# Designing a minibinder against 8-oxo-dGTP diphosphatase

Our target was a bacterial 8-oxo-dGTP diphosphatase.

Target sequence: MKRKGCSIIFINDDHQVLLFLRDNIPTIPFPNMWDVPGGHVEPDETPERCIVREMQEEMELELKEFSLFSVMEFPDRIEYTFWKKSNLDIEQITLHEGQCLKWFDRNEIEKMELAMGFNEILDAFFSEAPFIDDTTIR

Starting binder: MLRYIIGPDDETLIIIGTDPEIVSEDGDGKVRITFTRNEDGSWSWTQKGKLRAETDADRARLDALAEEMAETVDAVSVVVKIVDLLLEIRERAQ

Predicted starting complex, target first:
């Protein structure tokens, strides 16, 4: 069985999503690329417990009141991606892994190659637009 | 490859498989399993397309998972079980 991954899309009132810049270390996968916060699901851990644990460890965030957006299969893993509306003040976040955090809008993301295949997940997220209360979705 | 699209969270779960090893013999080349929350709080499921290696035991497990959805406070844990079942069915088809 493939490993399971967990990730979370934070989307703010300006419809930007939160990404982190991976460390620029040649021995890790996808060095110096933008990525969606998350991690590996451990044995005997659910994806929901995983994302709560990862957000506490990586950013000292107590994650509550989030939803599952998608489950997608990649060659290396099954990725469980959650989402939450949040206007996190990134200047107040203690980041323990990665170089920095930044908010990106859809137009910026469309011009980027994200780590771990997250372009596909974010493309689906903006197309489904679950963060919009009353939308005309094309 | 299996791709899962989760619909409106409180009332519908949609799972779409497009893997050639799983894809139905009749239909649009996809399998879709939809779990729907009924007005009385129970859950039911329907299937469009056919999973190549699915058995009556697999269908009974889907029935049991629908019952679990109705009683759980942790819907994601049940989604994980449903995804794992589909991956097991694919493995048997190979």
């Amino acid at each position: 069985m493939k490993r399971k991954g967990c990730s979370i899309i934070f989307i703010n009132d300006d419809h930007q999503v939160l990404l982190f810049l991976r460390d620029n270390i040649p021995t890790i996968p996808f060095p110096n690329m933008w990525d969606v916060p998350g991690g590996h699901v451990e044995p005997d851990e659910t994806p929901e417990r995983c994302i709560v644990r990862e957000m506490q460890e990586e950013m000292e965030l107590e994650l509550k009141e989030f939803s599952l957006f998608s489950v997608m299969e990649f060659p290396d893993r099954i990725e469980y991606t959650f989402w939450k509306k949040s206007n996190l003040d990134i200047e107040q976040i203690t980041l323990h892994e990665g170089q920095c955090l930044k908010w990106f809008d859809r137009n910026e993301i469309e011009k980027m190659e994200l780590a771990m295949g997250f372009n596909e997940i974010l493309d689906a997220f903006f197309s489904e637009a679950p963060f919009i209360d009353d939308t005309t979705i094309r | 490859m299996l791709r899962y699209i989760i619909g409106p969270d409180d009332e519908t779960l949609i799972i779409i498989g497009t893997d050639p090893e799983i894809v139905s013999e009749d239909g649009d080349g996809k399998v879709r399993i939809t779990f729907t929350r009924n007005e009385d709080g129970s859950w039911s499921w329907t299937q469009k397309g056919k999973l190549r290696a699915e058995t009556d035991a697999d269908r009974a497990r889907l029935d049991a998972l629908a019952e679990e959805m109705a009683e759980t406070v942790d819907a994601v844990s049940v989604v994980v079980k449903i995804v794992d079942l589909l991956l097991e069915i694919r493995e048997r088809a190979q």

None of these binders was made or assayed, so every structure and outcome is computed rather than measured.

## Around the binder's first strand

We begin with Gly7→Arg + Glu25→Asp + Asp63→Thr, which was predicted to stabilize the complex greatly. Glycine, on the binder's first strand, had no lasting partner, whereas arginine formed a salt bridge with target Glu128. The binder shifted, bringing its Ile5 and Ile6 against target Phe69 and drawing its Asp74 away from the similarly charged target Glu48, although its Asp84 lost a salt bridge to target Lys4. Positions 25 and 63 stayed out of contact, so arginine was the likeliest contributor, but it was never tried alone. This design became the parent, the basis for further mutations.

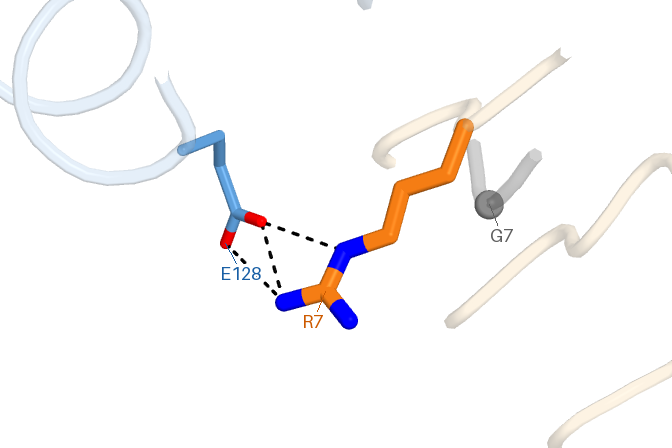
Gly7→Arg beside target Glu128, with the old side chain gray, the new one orange and the target's residues blue. Throughout, dashed lines are the polar contacts of just the one model drawn; some don't hold up in repeat predictions, and the text doesn't count them.

In trial 2, Asp28→Glu + Met69→Phe + Ser77→Glu, the modelled interface deteriorated sharply. Only position 77, on the second helix, touched the target. Serine had hydrogen-bonded to target Glu48, while glutamate rested against target Thr46 in a shifted pose. Placing one acid near another may have been costly, though the other mutations could share the blame.

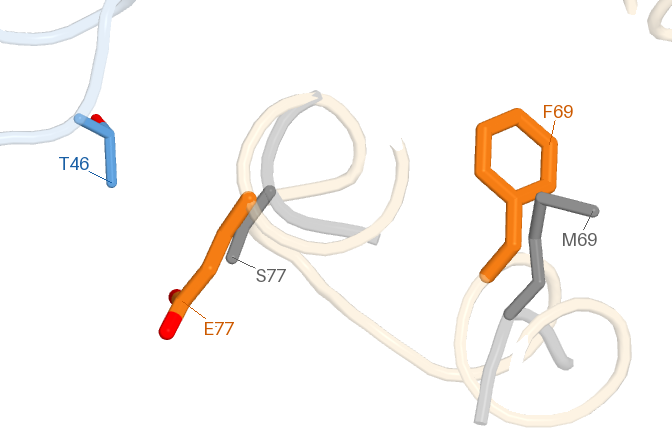
Ser77→Glu and Met69→Phe with target Thr46, the old binder superimposed on the new pose.

Trial 3, Arg7→Ser + Thr34→Val + Met69→Leu, was strongly disfavored by the calculation. Serine gave up the salt bridge to target Glu128, and as the binder moved, its Ile6 lost a backbone hydrogen bond to target Phe69. The other mutated positions had no regular contact, which suggests, without proving, that arginine helped hold the strand in place.

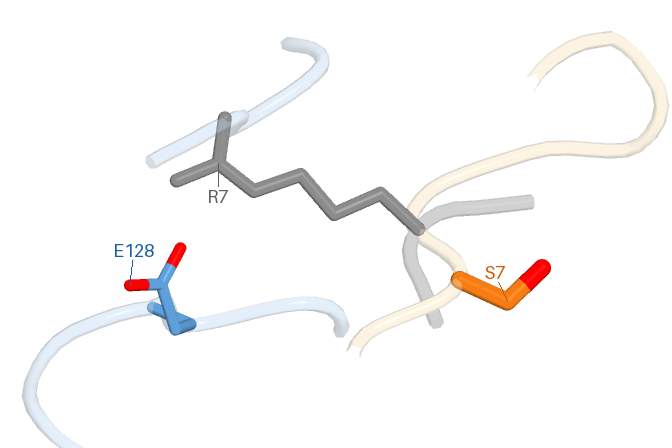
Arg7→Ser and target Glu128.

For trial 4, Met1→Trp + Arg3→Met + Arg7→His, the predicted effect was strongly negative. Histidine, shorter and mostly uncharged, only grazed target Leu68 and Phe69 and made no salt bridge. Tryptophan kept methionine's contact with target Glu73 but lost Phe74 and Pro75, while binder residue 3 exchanged packing against target Met72 for a backbone hydrogen bond. We cannot separate these contributions.

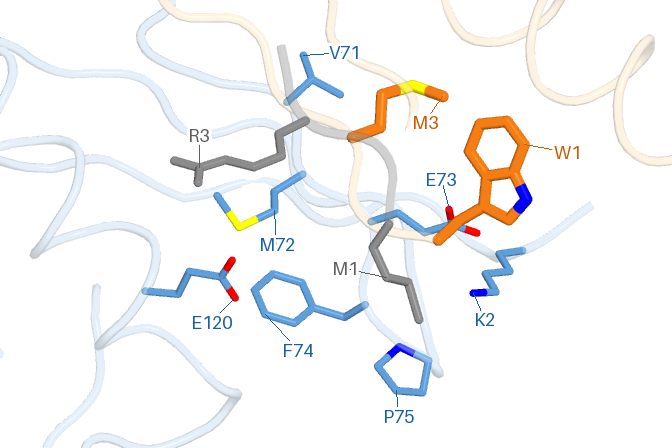
Arg3→Met and Met1→Trp near target Met72, Glu73, Phe74 and Pro75.

## The second helix and the positions around it

Trial 5, Glu91→Asp, was predicted to destabilize the complex substantially. Glutamate, late in the second helix, had leaned on the target's Met1, and aspartate no longer did. Binder Ile6 also lost packing against target Leu68 and Phe69. Because the charge was unchanged, side-chain reach or aspartate's poorer fit to helices may explain the loss.

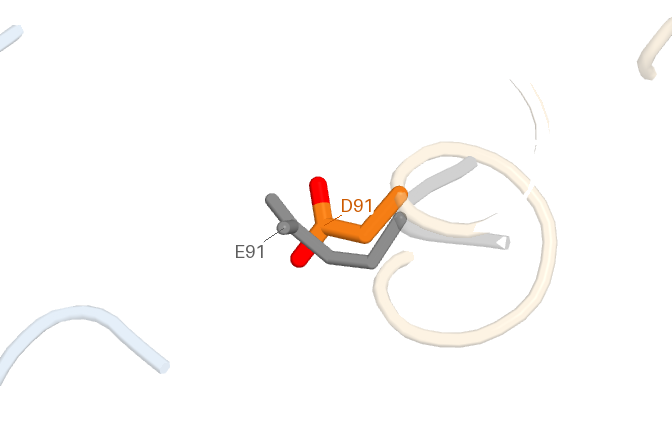
Glu91→Asp, with the old binder overlaid on the new pose and no target residue near enough to draw.

With Leu2→Asn + Ile5→Asn + Val80→Ile in trial 6, the modelled interface deteriorated markedly. Isoleucine at position 80 kept valine's partners, and asparagine at position 2 kept the backbone pairing with target Glu73. At position 5, however, packing against target Phe69 and Glu128 gave way to a hydrogen bond with Glu128. Losing that hydrophobic cover is one plausible cause.

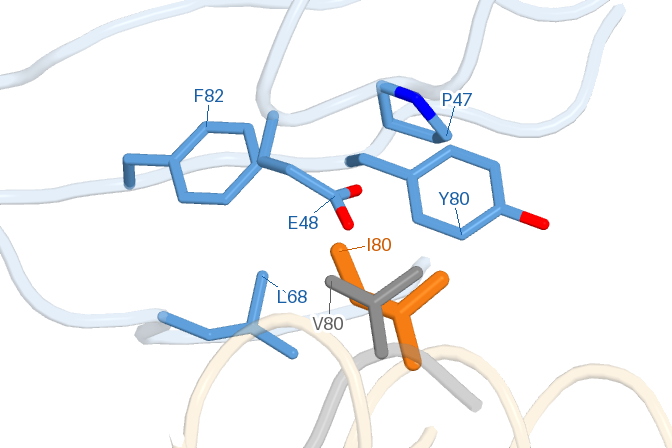
Val80→Ile among target Pro47, Glu48, Leu68, Tyr80 and Phe82.

Trial 7 was Glu11→Asp, and the calculation disfavored it heavily. Neither version of this loop residue had a persistent contact, yet binder Ile5 and Ile6 stopped packing against target Phe69. The contacts do not explain how so small a change did that.

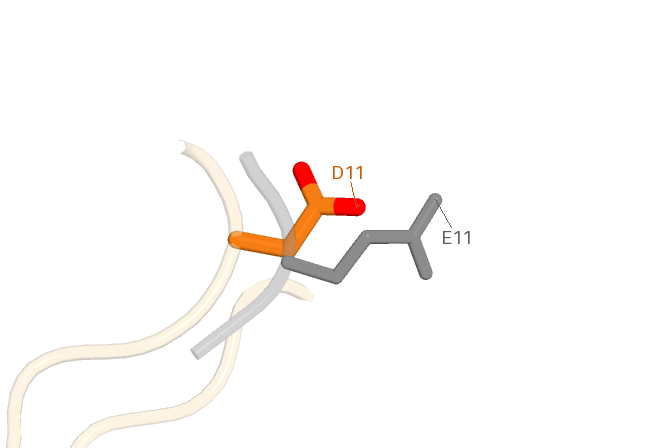
Glu11→Asp, with the old binder placed on the new pose and no target residue within drawing range.

Val80→Tyr, in trial 8, had a large negative predicted effect. Valine had nestled among target Pro47, Glu48, Tyr80 and Phe82. The new tyrosine retained only Glu48 and Phe82, and binder Val76, one helical turn away, lost contacts too. The ring was probably too large for this hollow.

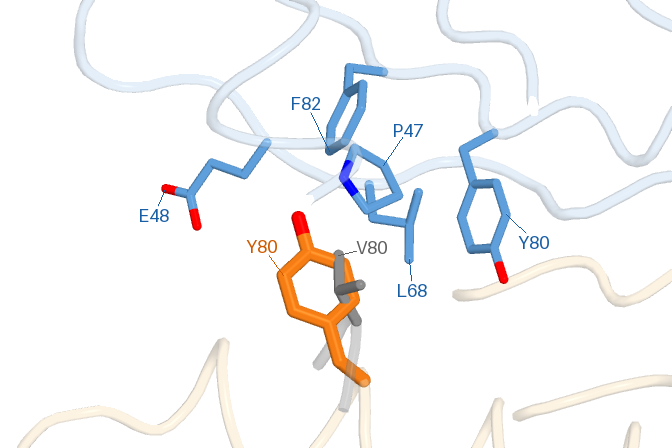
Binder Val80→Tyr with target Pro47, Glu48, Leu68, Tyr80 and Phe82.

In trial 9, Leu87→Tyr was predicted to destabilize the complex considerably. Leucine had only brushed the target, whereas tyrosine lay against target Met1, Glu73 and Ile78 and hydrogen-bonded to Glu73. But binder Ser77 lost its hydrogen bond to target Glu48, and binder Asp84 left target Tyr80. Apparently the local gain came at the expense of how the whole helix sat.

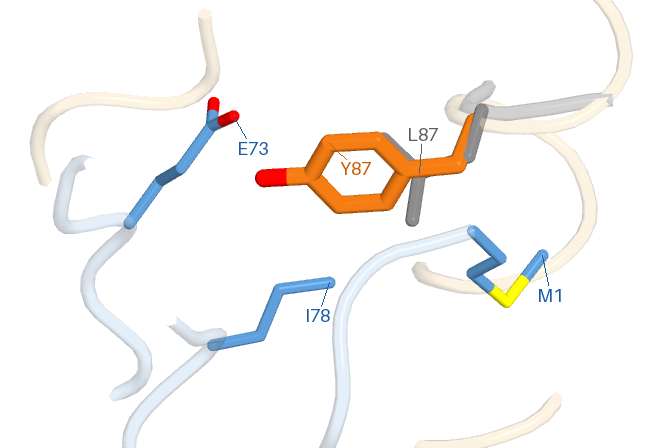
Leu87→Tyr near target Met1, Glu73 and Ile78, the old binder fitted onto the new pose.

Trial 10 combined Met1→Leu + Ile6→Leu + Val76→Tyr, and the modelled interface deteriorated badly. Leucine at position 1 merely skimmed target Glu73. Leucine at position 6 kept target Leu68 but lost Phe69 and Ser70, including the backbone bond to Phe69. Tyrosine traded target Phe66 and Ser67 for Leu68. All three sites changed their contacts, so any could have contributed.

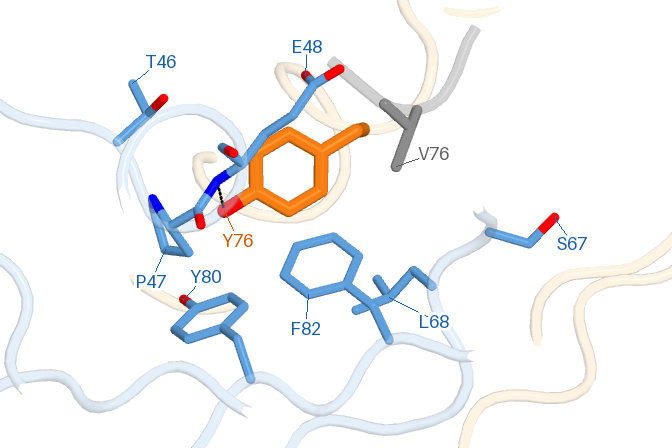
Val76→Tyr with target residues including Glu48, Ser67, Leu68 and Phe82.

## The middle of the first strand

Trial 11 introduced Ile6→Trp, which the calculation strongly disfavored. Isoleucine had fitted against target Leu68, Phe69 and Ser70 while its backbone paired with Phe69. Tryptophan paired with target Val71 instead, and the salt bridge from binder Arg7 disappeared. This looks like a strand slipping out of register to accommodate a bulky ring.

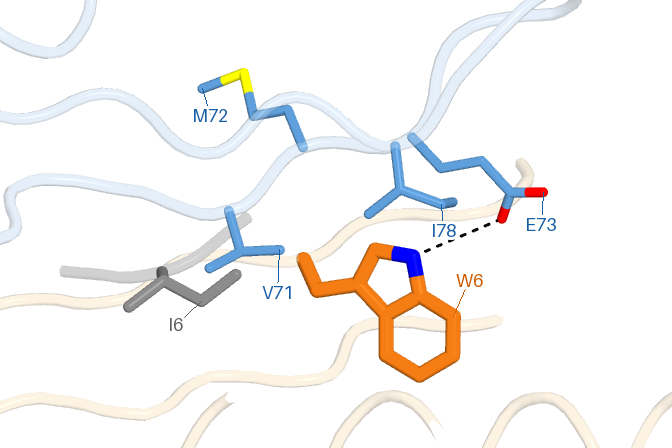
Ile6→Trp with target Val71, Met72, Glu73 and Ile78, the old binder superimposed on the new pose.

For Ile5→Tyr, trial 12, the predicted effect was decidedly negative, and by a wide margin. Tyrosine kept target Phe69 and exchanged Glu128 for Met72 and Ala124. Over on the helix, binder Val76 lost target Phe66 and Ser67, and binder Ser77 lost its hydrogen bond. Taken with the earlier asparagine, this suggests a preference for a nonpolar side chain of moderate size.

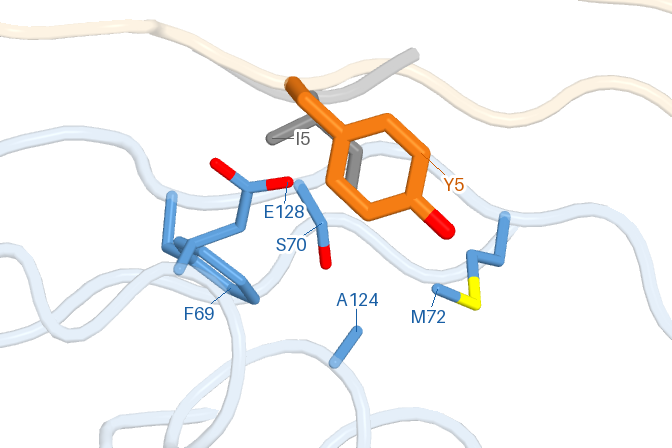
Ile5→Tyr amid target Phe69, Ser70, Met72, Ala124 and Glu128.

Trial 13, Tyr4→His, was predicted to destabilize the complex severely. Tyrosine's backbone had hydrogen-bonded to target Val71. Histidine lay against target Met72 instead, and the binder moved so that its Ile5 took over the Val71 pairing and left Phe69 and Glu128. A side chain may therefore influence strand alignment even when the residue's contact is through its backbone.

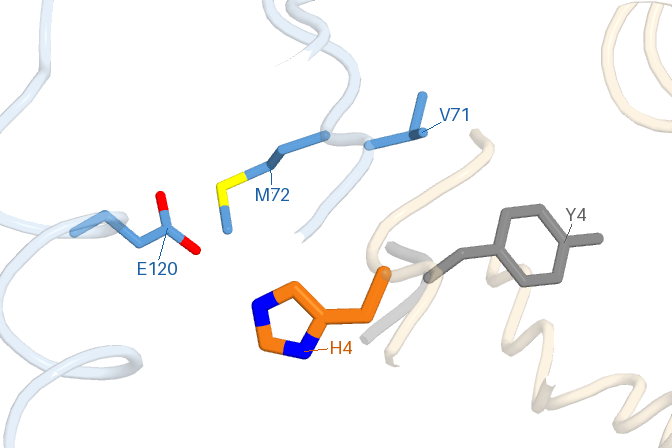
Tyr4→His near target Val71, Met72 and Glu120.

## Near target Leu68 and Glu73

With Val79→Ile, in trial 14, the modelled interface improved. Both side chains reached from the second helix to target Leu68, and no other contact changed. The extra carbon presumably filled the space beside that leucine more snugly. This design, which also carried the mutations from trial 1, became the parent.

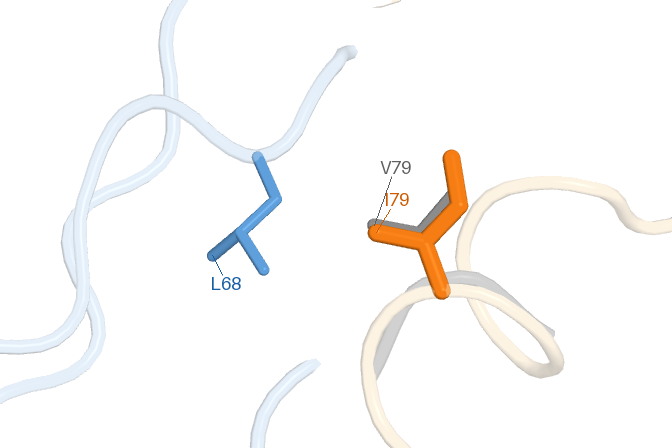
Val79→Ile next to target Leu68.

Trial 15 was Met1→Gln, and its predicted effect was roughly neutral. Methionine had rested on target Glu73 and Pro75, whereas glutamine hardly reached Glu73. Binder Ile79 also lost contact with target Leu68. The terminal side chain seemed to matter little, and the parent kept its methionine.

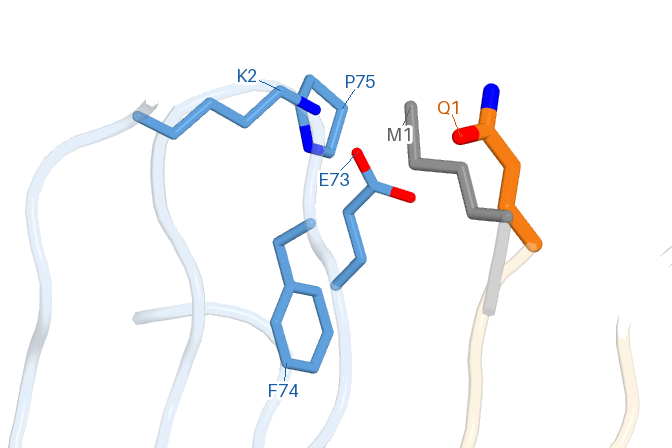
Binder Met1→Gln with target Lys2, Glu73, Phe74 and Pro75.

Trial 16, Ile6→Tyr + Arg7→Val + Ile79→Trp, was heavily disfavored by the calculation. Tyrosine hydrogen-bonded to target Glu128, valine lost the salt bridge and took over the backbone pairing with target Phe69, and tryptophan stayed on target Leu68. Binder Ile5 now paired with target Val71, and binder Leu2 lost its bonds to target Glu73. The strand appeared to have slipped by one residue, though no single mutation can be blamed.

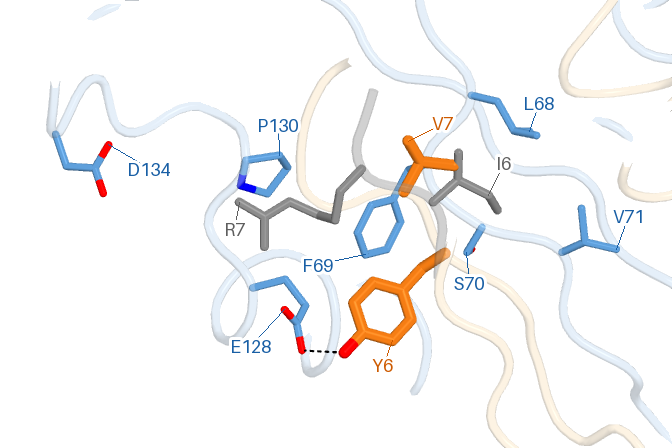
Ile6→Tyr and Arg7→Val with target residues including Phe69, Ser70, Val71 and Glu128.

## The interface as a whole

The best design came from trial 14 and carried Gly7→Arg + Glu25→Asp + Asp63→Thr + Val79→Ile. The calculation strongly favored it over the starting binder and modelled its interface with confidence.

Final binder: MLRYIIRPDDETLIIIGTDPEIVSDDGDGKVRITFTRNEDGSWSWTQKGKLRAETDADRARLTALAEEMAETVDAVSVIVKIVDLLLEIRERAQ

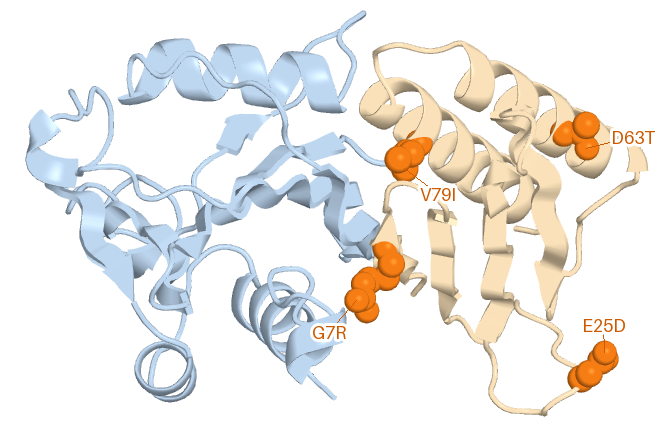
The final complex, with the target pale blue, the binder pale orange and the side chains that differ from the start as orange spheres.

So what does this target want? The predictions favored, first, a strand in a particular register, with the backbones of binder Leu2, Tyr4 and Ile6 paired to target Glu73, Val71 and Phe69, respectively. They preferred tyrosine to histidine at position 4 and favored isoleucine, a branched hydrophobic residue well suited to strands, at positions 5 and 6. At position 7 they pointed to a long, positive side chain reaching target Glu128, although that position was only ever mutated alongside others.

Second, they favored a helix with compact side chains facing the target. That meant valines at binder positions 76 and 80 around target Phe82, isoleucine at 79 against target Leu68, and a small hydrogen-bonding serine at 77 for target Glu48. Farther along, leucine was preferred to tyrosine at 87, and glutamate to aspartate at 91. Binder Val83, Asp84 and Arg90 met target Val71, Tyr80 and Glu73, respectively, but were never varied.

The predictions argued against introducing large aromatic rings at binder positions 5, 6, 80 and 87, and against assuming that a conservative swap away from the interface is harmless. Many disfavored designs brought binder Asp74 back near target Glu48, and many regained the salt bridge between binder Asp84 and target Lys4 without being rescued by it. The calculation favored keeping strand and helix seated together over gaining any one contact.